# Fitting a minibinder to a helical face of Alba

How does a small helical protein grip a surface that is both greasy and polar? This site on Alba, an archaeal DNA- and RNA-binding protein, mixes an exposed tryptophan and aliphatic side chains with hydroxyls and charges. A binder must cover the hydrocarbon without stranding polar groups away from water.

Target sequence: MDSQLDTIRVGKKEVWAYVTACITSFNSGCKELTIRARGSAISKAVDVVNSLERSFLRKVEVKEIKISSDELDDGNKKVWKSAIEIKIAVS

Starting binder: DEEKDAIEFFRIIKRFAEDGNSKAVKLNLLLAAEGNMKFTPKVKEAFREVIKEAQKNLEKEEVKKILREVKEKGSEDMRKIVEEFLQ

This is the structural model for those sequences.
């Protein structure tokens, strides 16, 4: 059982791939999604949300934005990276 | 995985075309054009299906305008396919 079906973690894929994942989830009946990103991926997460707001048939609303520092393990050392969570919903 | 994502993206755009939503078709096709996308034969066919559906359901001149923008900003693969429909 996936208890995190409502979370999209933005990484190295193109914006259109994350947009696809979001639309697919919303079309499957999800009402809310959480978009997570760290470091340089934060800008891409915002791009994903903006693309959805512009181009999806249903109205997309940003419900909450959280910022934090996450501990990241890159295989060599632990570093602290800026992080964002964006909660979006469709109506 | 990447091929599957691209095919699904174009299927979503095709549904926008079926619904007559020219704005959504344009903006999402431009998203593909501005990004990196590998055009396997299956991805190319999914893209052609979007264009065919747009020609069926959107105004002819509006489709031409969308395709010209996609040609200008898109990859060589996208440009070649768009040219098939602008003849």

All structures and outcomes here come from computation, and no affinity is measured. Each step makes substitutions in the template, the best design so far, and is compared with it. Target residues are always identified as such; all others belong to the binder.

Initially, the binder's first helix lies across the target's Trp16, Thr20 and Ile23, with Asp5 forming a salt bridge to target Lys13. The second helix places Leu31 against target Val15, Trp16 and Val19, and the following loop reaches target Glu14.

## Step 1: tyrosine at 16, glutamate at 27

With tyrosine in place of Phe16 and glutamate in place of Leu27, predicted affinity improves. Tyr16 keeps the contact with target Leu57 but gives up target Phe56. Glu27 lies against target Arg54 as leucine did, now offering a complementary charge. Asn28 and Leu31 also gain contacts, with target Ser55 and Ser51 respectively. Neither substitution can be credited alone, and both enter the template.

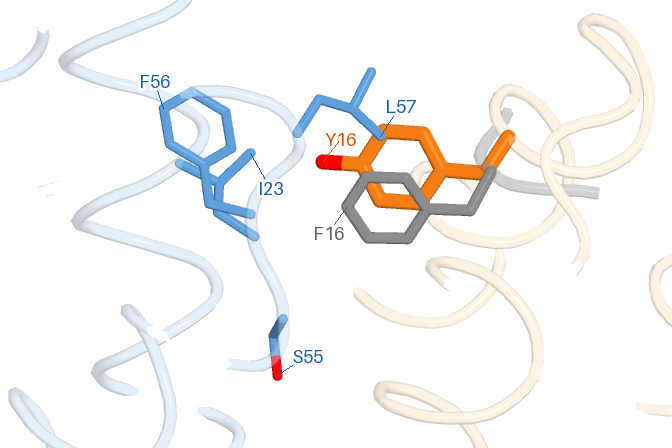
Tyrosine in place of Phe16 near target Phe56 and Leu57, with the old side chain gray, the new one orange and target residues blue. In every panel, a dashed line is a polar contact in that particular model; the text goes by what most predictions agree on, which may be fewer bonds.

## Step 2: glutamine at 8, tyrosine at 31

Given glutamine in place of Glu8 and tyrosine in place of Leu31, the model expects much weaker binding. The binder adopts a different pose. Gln8 moves from target Thr20 to Trp16, while Tyr31 leaves leucine's patch for target Ile23, Asn27, Leu57 and Arg58. The phenol ring may be too bulky for the original site.

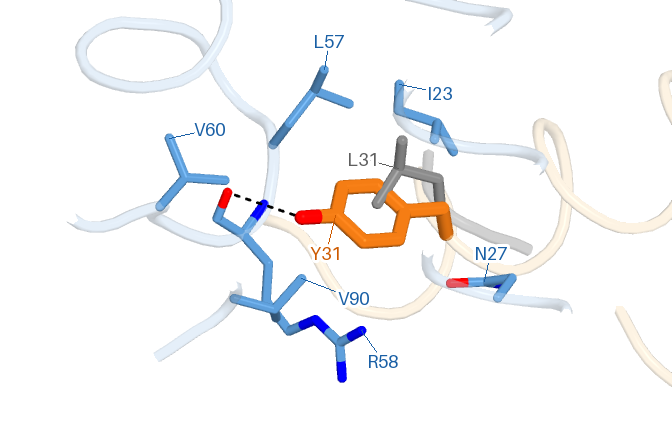
Tyrosine in place of Leu31 near target Ile23, Asn27, Leu57 and Arg58, with the old binder overlaid on the new pose.

## Step 3: tyrosine at 6, phenylalanine at 37

For tyrosine in place of Ala6 and phenylalanine in place of Met37, the computed verdict is a large loss. Tyr6 still meets target Trp16, but Phe37 abandons it and only grazes target Glu14. Asn36 loses its backbone hydrogen bond to target Trp16. Two added rings plausibly crowd this corner.

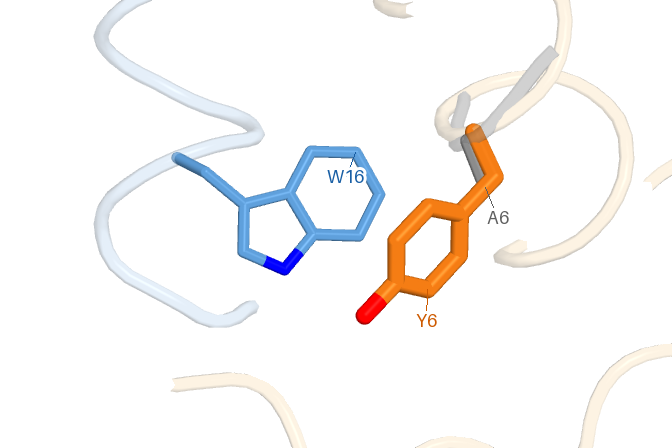
Tyrosine in place of Ala6 beside target Trp16.

## Step 4: aspartate at 16, serine at 31

As for aspartate in place of Tyr16 and serine in place of Leu31, predicted binding suffers badly. No reliable binding arrangement emerges. Both original side chains cover hydrophobic target surface, which short polar replacements would probably leave bare.

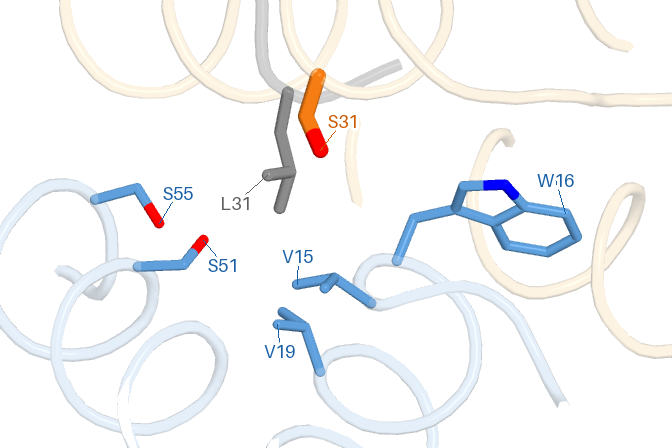
Serine in place of Leu31, with target Val15, Trp16, Val19 and Ser51.

## Step 5: lysine at 8, phenylalanine at 31

In the variant with lysine in place of Glu8 and phenylalanine in place of Leu31, modelled recognition is poorer. Lys8 only brushes target Thr20. Phe31 occupies leucine's patch and adds target Val15, but Glu27 leaves target Arg54 and Asn36 loses its backbone hydrogen bonds. The ring may fit only by displacing its neighbours.

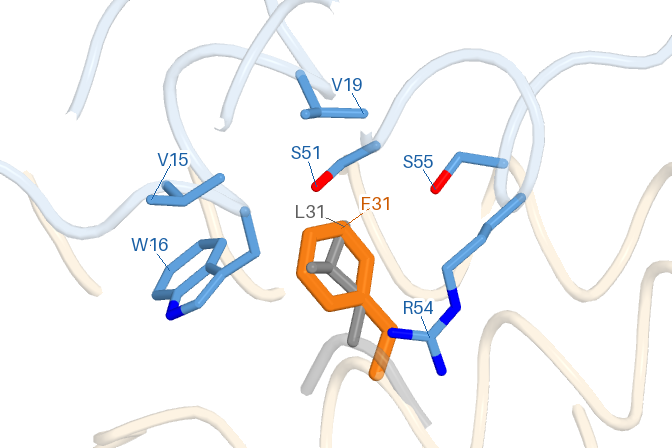
Phenylalanine in place of Leu31 among target Val15, Trp16, Val19 and Ser51.

## Step 6: isoleucine at 9

With isoleucine in place of Phe9, the binder is expected to bind less avidly. Ile9 keeps target Trp16 and adds Thr20, while Leu31 loses target Ser51. Isoleucine branches at its beta carbon, close to the backbone, which may sit awkwardly in this helix.

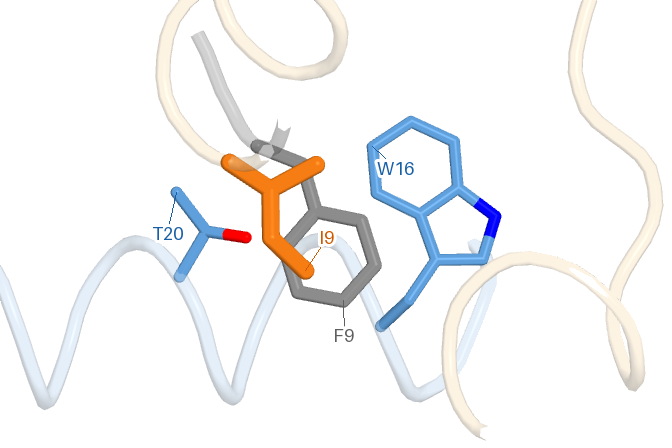
Isoleucine in place of Phe9 beside target Trp16 and Thr20.

## Step 7: lysines at 12 and 37, phenylalanine at 31

With lysine in place of Ile12, phenylalanine in place of Leu31 and lysine in place of Met37, predicted affinity diminishes. The pose changes: Lys12 trades target Ile23 for Trp16, Phe31 moves to target Ile23, Phe26 and Arg58, and Lys37 reaches target Phe56 and Leu57. Adding charge at two hydrophobic contacts probably disfavours the original arrangement.

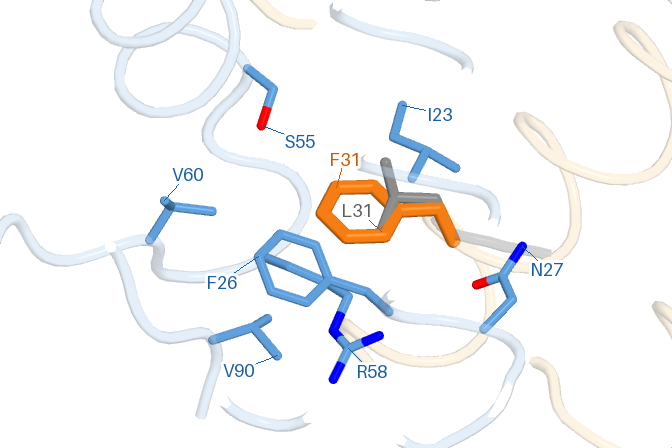
Phenylalanine in place of Leu31 near target Ile23, Phe26 and Arg58, with the old binder overlaid on the new pose.

## Step 8: phenylalanine at 5, isoleucine at 16, serine at 28

Given phenylalanine in place of Asp5, isoleucine in place of Tyr16 and serine in place of Asn28, the model expects weaker binding. Phe5 stays on target Trp16 but cannot pair with target Lys13. Ile16 shifts from target Leu57 to Phe56, and Ser28 loses the hydrogen bond to target Ser55. Any of these could contribute.

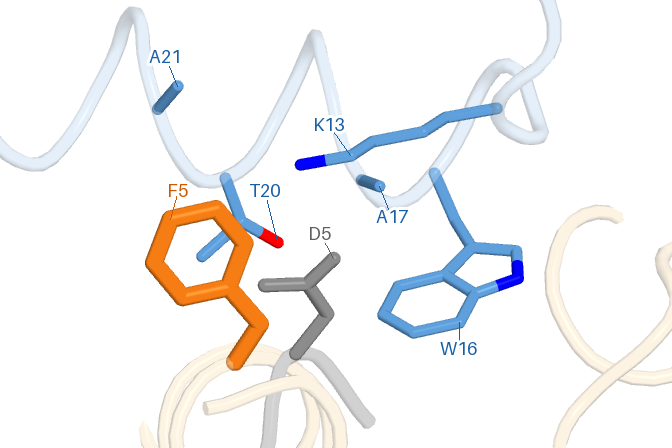
Phenylalanine in place of Asp5 near target Lys13 and Trp16.

## Step 9: aspartate at 21, phenylalanine at 27, histidine at 28

For aspartate in place of Asn21, phenylalanine in place of Glu27 and histidine in place of Asn28, the computed verdict is a loss. Asp21 gives up a faint contact with target Leu57. Phe27 spreads over target Ser51, Arg54 and Ser55, and His28 touches target Ser55 without asparagine's hydrogen bond. Broader packing apparently cannot repay the lost polar complementarity.

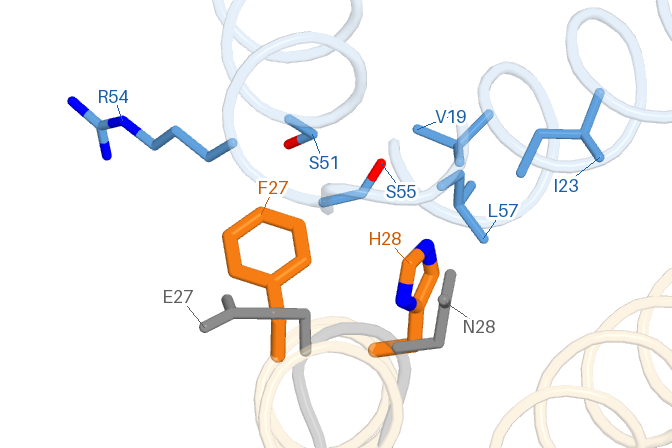
Histidine in place of Asn28 and phenylalanine in place of Glu27 near target Ser51, Arg54 and Ser55.

## Step 10: phenylalanine at 5

When the only substitution is phenylalanine in place of Asp5, predicted binding suffers greatly. The ring rests on target Trp16 and Thr20, but the salt bridge to target Lys13 disappears, as does the backbone hydrogen bond from Asn36 to target Trp16. This isolates aspartate's value, which probably lies in its charge. The contacts do not explain why step 8, which includes this substitution, loses less.

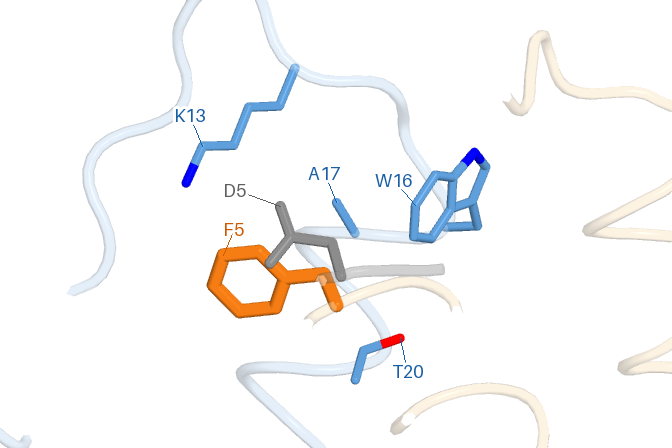
Phenylalanine in place of Asp5 with target Lys13, Trp16 and Thr20.

## Step 11: asparagine at 2

In the variant with asparagine in place of Glu2, modelled recognition is essentially intact. Both side chains merely skim target Trp16 from the start of the first helix, so charge here seems unimportant. The template keeps Glu2.

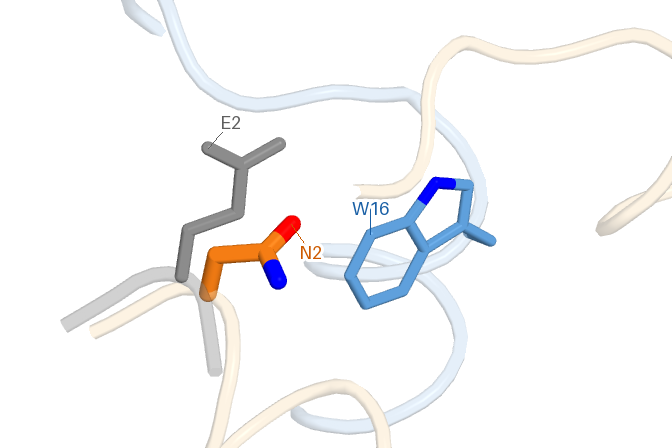
Asparagine in place of Glu2 near target Trp16.

## Step 12: alanine at 18, glycine at 36, leucine at 51

With alanine in place of Glu18, glycine in place of Asn36 and leucine in place of Ile51, the binder is expected to bind about as before. Positions 18 and 51 have no lasting target contact in either form. Gly36 loses asparagine's backbone hydrogen bonds to target Glu14 and Trp16, suggesting that these are dispensable and may not explain the earlier losses. The template stays unchanged.

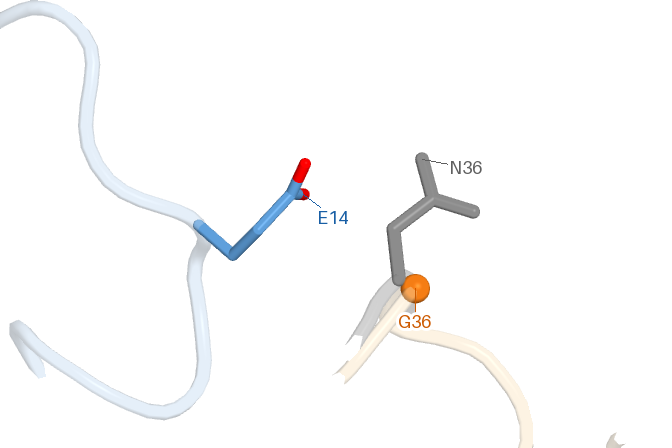
Glycine in place of Asn36 near target Glu14.

## Step 13: valine at 9, leucine at 12, arginine at 16

With valine in place of Phe9, leucine in place of Ile12 and arginine in place of Tyr16, predicted affinity falls sharply. The model cannot place the binder with confidence. The first helix's contacts with target Trp16, Ile23 and Leu57 are all altered at once, so no single cause can be identified.

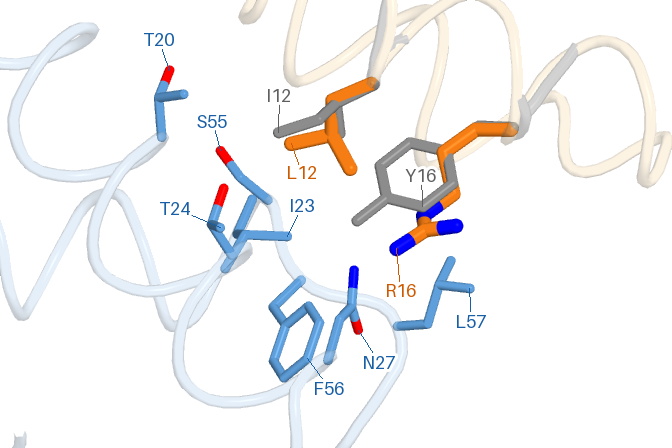
Arginine in place of Tyr16 and leucine in place of Ile12, overlaid on the template's pose near target Ile23, Phe56 and Leu57.

## Step 14: tyrosines at 8 and 15

Given tyrosine in place of Glu8 and tyrosine in place of Arg15, the model expects far weaker binding. Tyr8 meets target Thr20 as glutamate did, and position 15 remains without steady contact. The contacts leave this result unexplained.

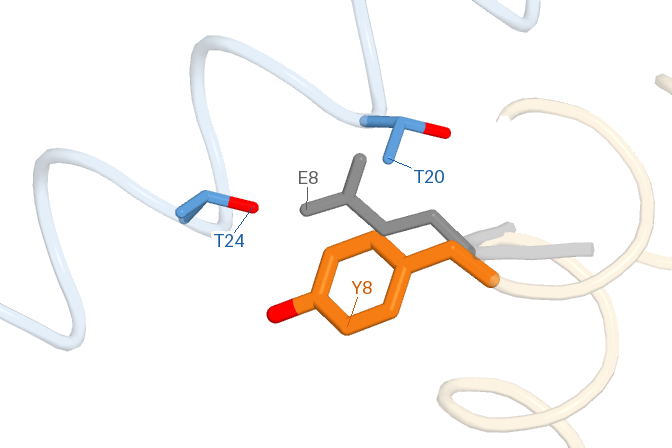
Tyrosine in place of Glu8 near target Thr20 and Thr24.

## Step 15: leucine at 9

For leucine in place of Phe9, the computed verdict is a gain. Leu9 stays against target Trp16. Leu31 loses target Ser51, just as in step 6, so that contact cannot explain the opposite outcomes. Leucine is more compact than phenylalanine and suits helices better than isoleucine or valine, which may let it fit more comfortably. Leu9 joins the template.

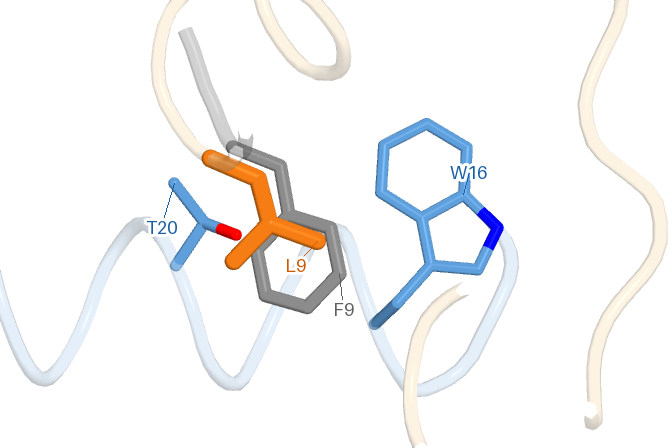
Leucine in place of Phe9 beside target Trp16 and Thr20.

## Step 16: histidine at 16, serine at 28

As for histidine in place of Tyr16 and serine in place of Asn28, predicted binding suffers. His16 still meets target Leu57. Ser28 preserves the hydrogen bond to the backbone of target Ser55 but no longer packs against that residue. Although Lys23 gains a hydrogen bond to target Arg54, the smaller side chains may cover this region less well.

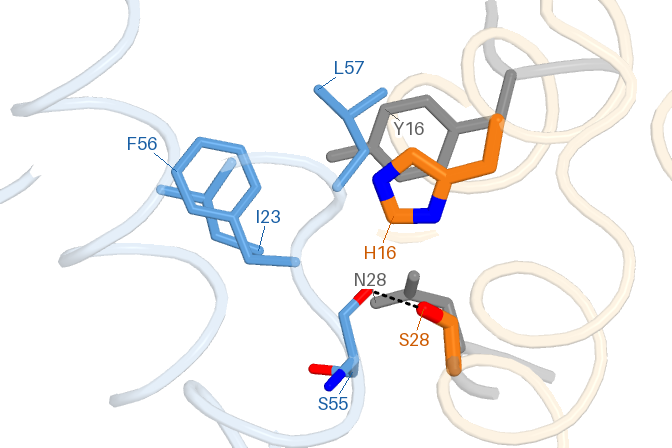
Histidine in place of Tyr16 and serine in place of Asn28 near target Ser55 and Leu57.

## Step 17: arginine at 8, phenylalanines at 9 and 31

In the variant with arginine in place of Glu8, phenylalanine in place of Leu9 and phenylalanine in place of Leu31, modelled recognition is much poorer. Arg8 remains on target Thr20, and Phe9 moves there from target Trp16. Phe31 adds target Val15 and Ser51 while Glu27 loses target Arg54. This echoes step 5, and undoing Leu9 probably adds to the cost.

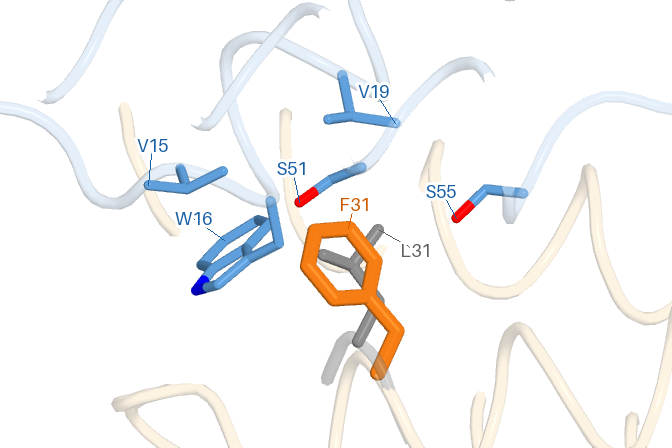
Phenylalanine in place of Leu31 among target Val15, Trp16, Val19 and Ser51.

## Step 18: glutamine at 19, serine at 24, leucine at 28

With glutamine in place of Asp19, serine in place of Ala24 and leucine in place of Asn28, the binder is expected to bind more avidly. Leu28 gives up the hydrogen bond to the backbone of target Ser55 but packs against target Ile23 as well as Ser55. Ser24, where alanine only grazed target Leu57, now bonds to that backbone instead. Gln19 lightly touches target Leu57, and Lys23 bonds to the backbone of target Arg54. The likely benefit is added hydrophobic cover with the polar partner still satisfied, though no substitution is isolated. All three enter the template.

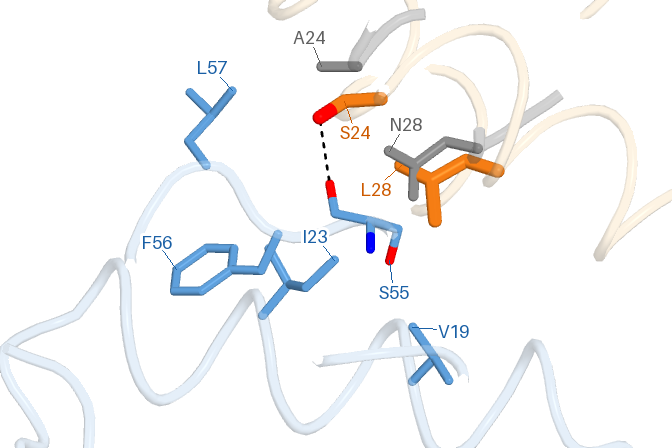
Leucine in place of Asn28 and serine in place of Ala24 near target Ile23, Ser55 and Leu57.

## Step 19: isoleucine at 82

With isoleucine in place of Val82, predicted affinity is retained. This position in the fifth helix lies away from the target, and a loss of contact between Leu9 and target Thr20 has no evident cost. The template keeps Val82.

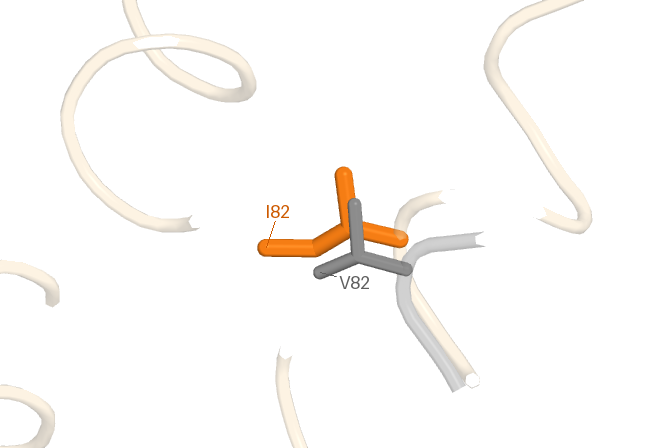
Isoleucine in place of Val82, with no target residue close enough to draw.

## What this target wants from a binder

The best design is the template from step 18, predicted to bind far better than the start. It carries the substitutions Leu9, Tyr16, Gln19, Ser24, Glu27 and Leu28, and its interface is modelled with confidence.

Final binder: DEEKDAIELFRIIKRYAEQGNSKSVKELLLLAAEGNMKFTPKVKEAFREVIKEAQKNLEKEEVKKILREVKEKGSEDMRKIVEEFLQ

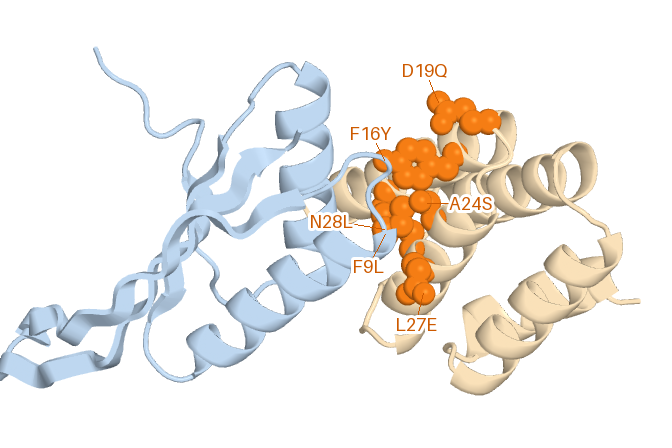
The final complex, with the target pale blue, the binder pale orange and side chains that differ from the start as orange spheres.

The predictions favor moderately sized hydrophobic side chains at the centre: Leu9 and Leu31 against target Trp16, flanked by Ala6 and Met37, with Ile12 and Leu28 on target Ile23. Tyr16 covers target Leu57 at the edge.

Around this core, they favor matched polar partners: Asp5 for target Lys13, Glu27 in a salt bridge with target Arg54, and Ser24 and Lys23 for the backbone of target Ser55 and Arg54. The clearest evidence concerns Asp5 and Leu9, whose positions are varied alone. Positions 2, 18, 36, 51 and 82 appear tolerant of the substitutions tried.

The predictions argue against phenylalanine at 5 and beta branching at 9. Variants that put a ring at 31, replace Glu8, or put a charge at 12, 16 or 37 also fare worse, though always alongside other substitutions. Above all, avoid adding bulk simply to touch more of the target.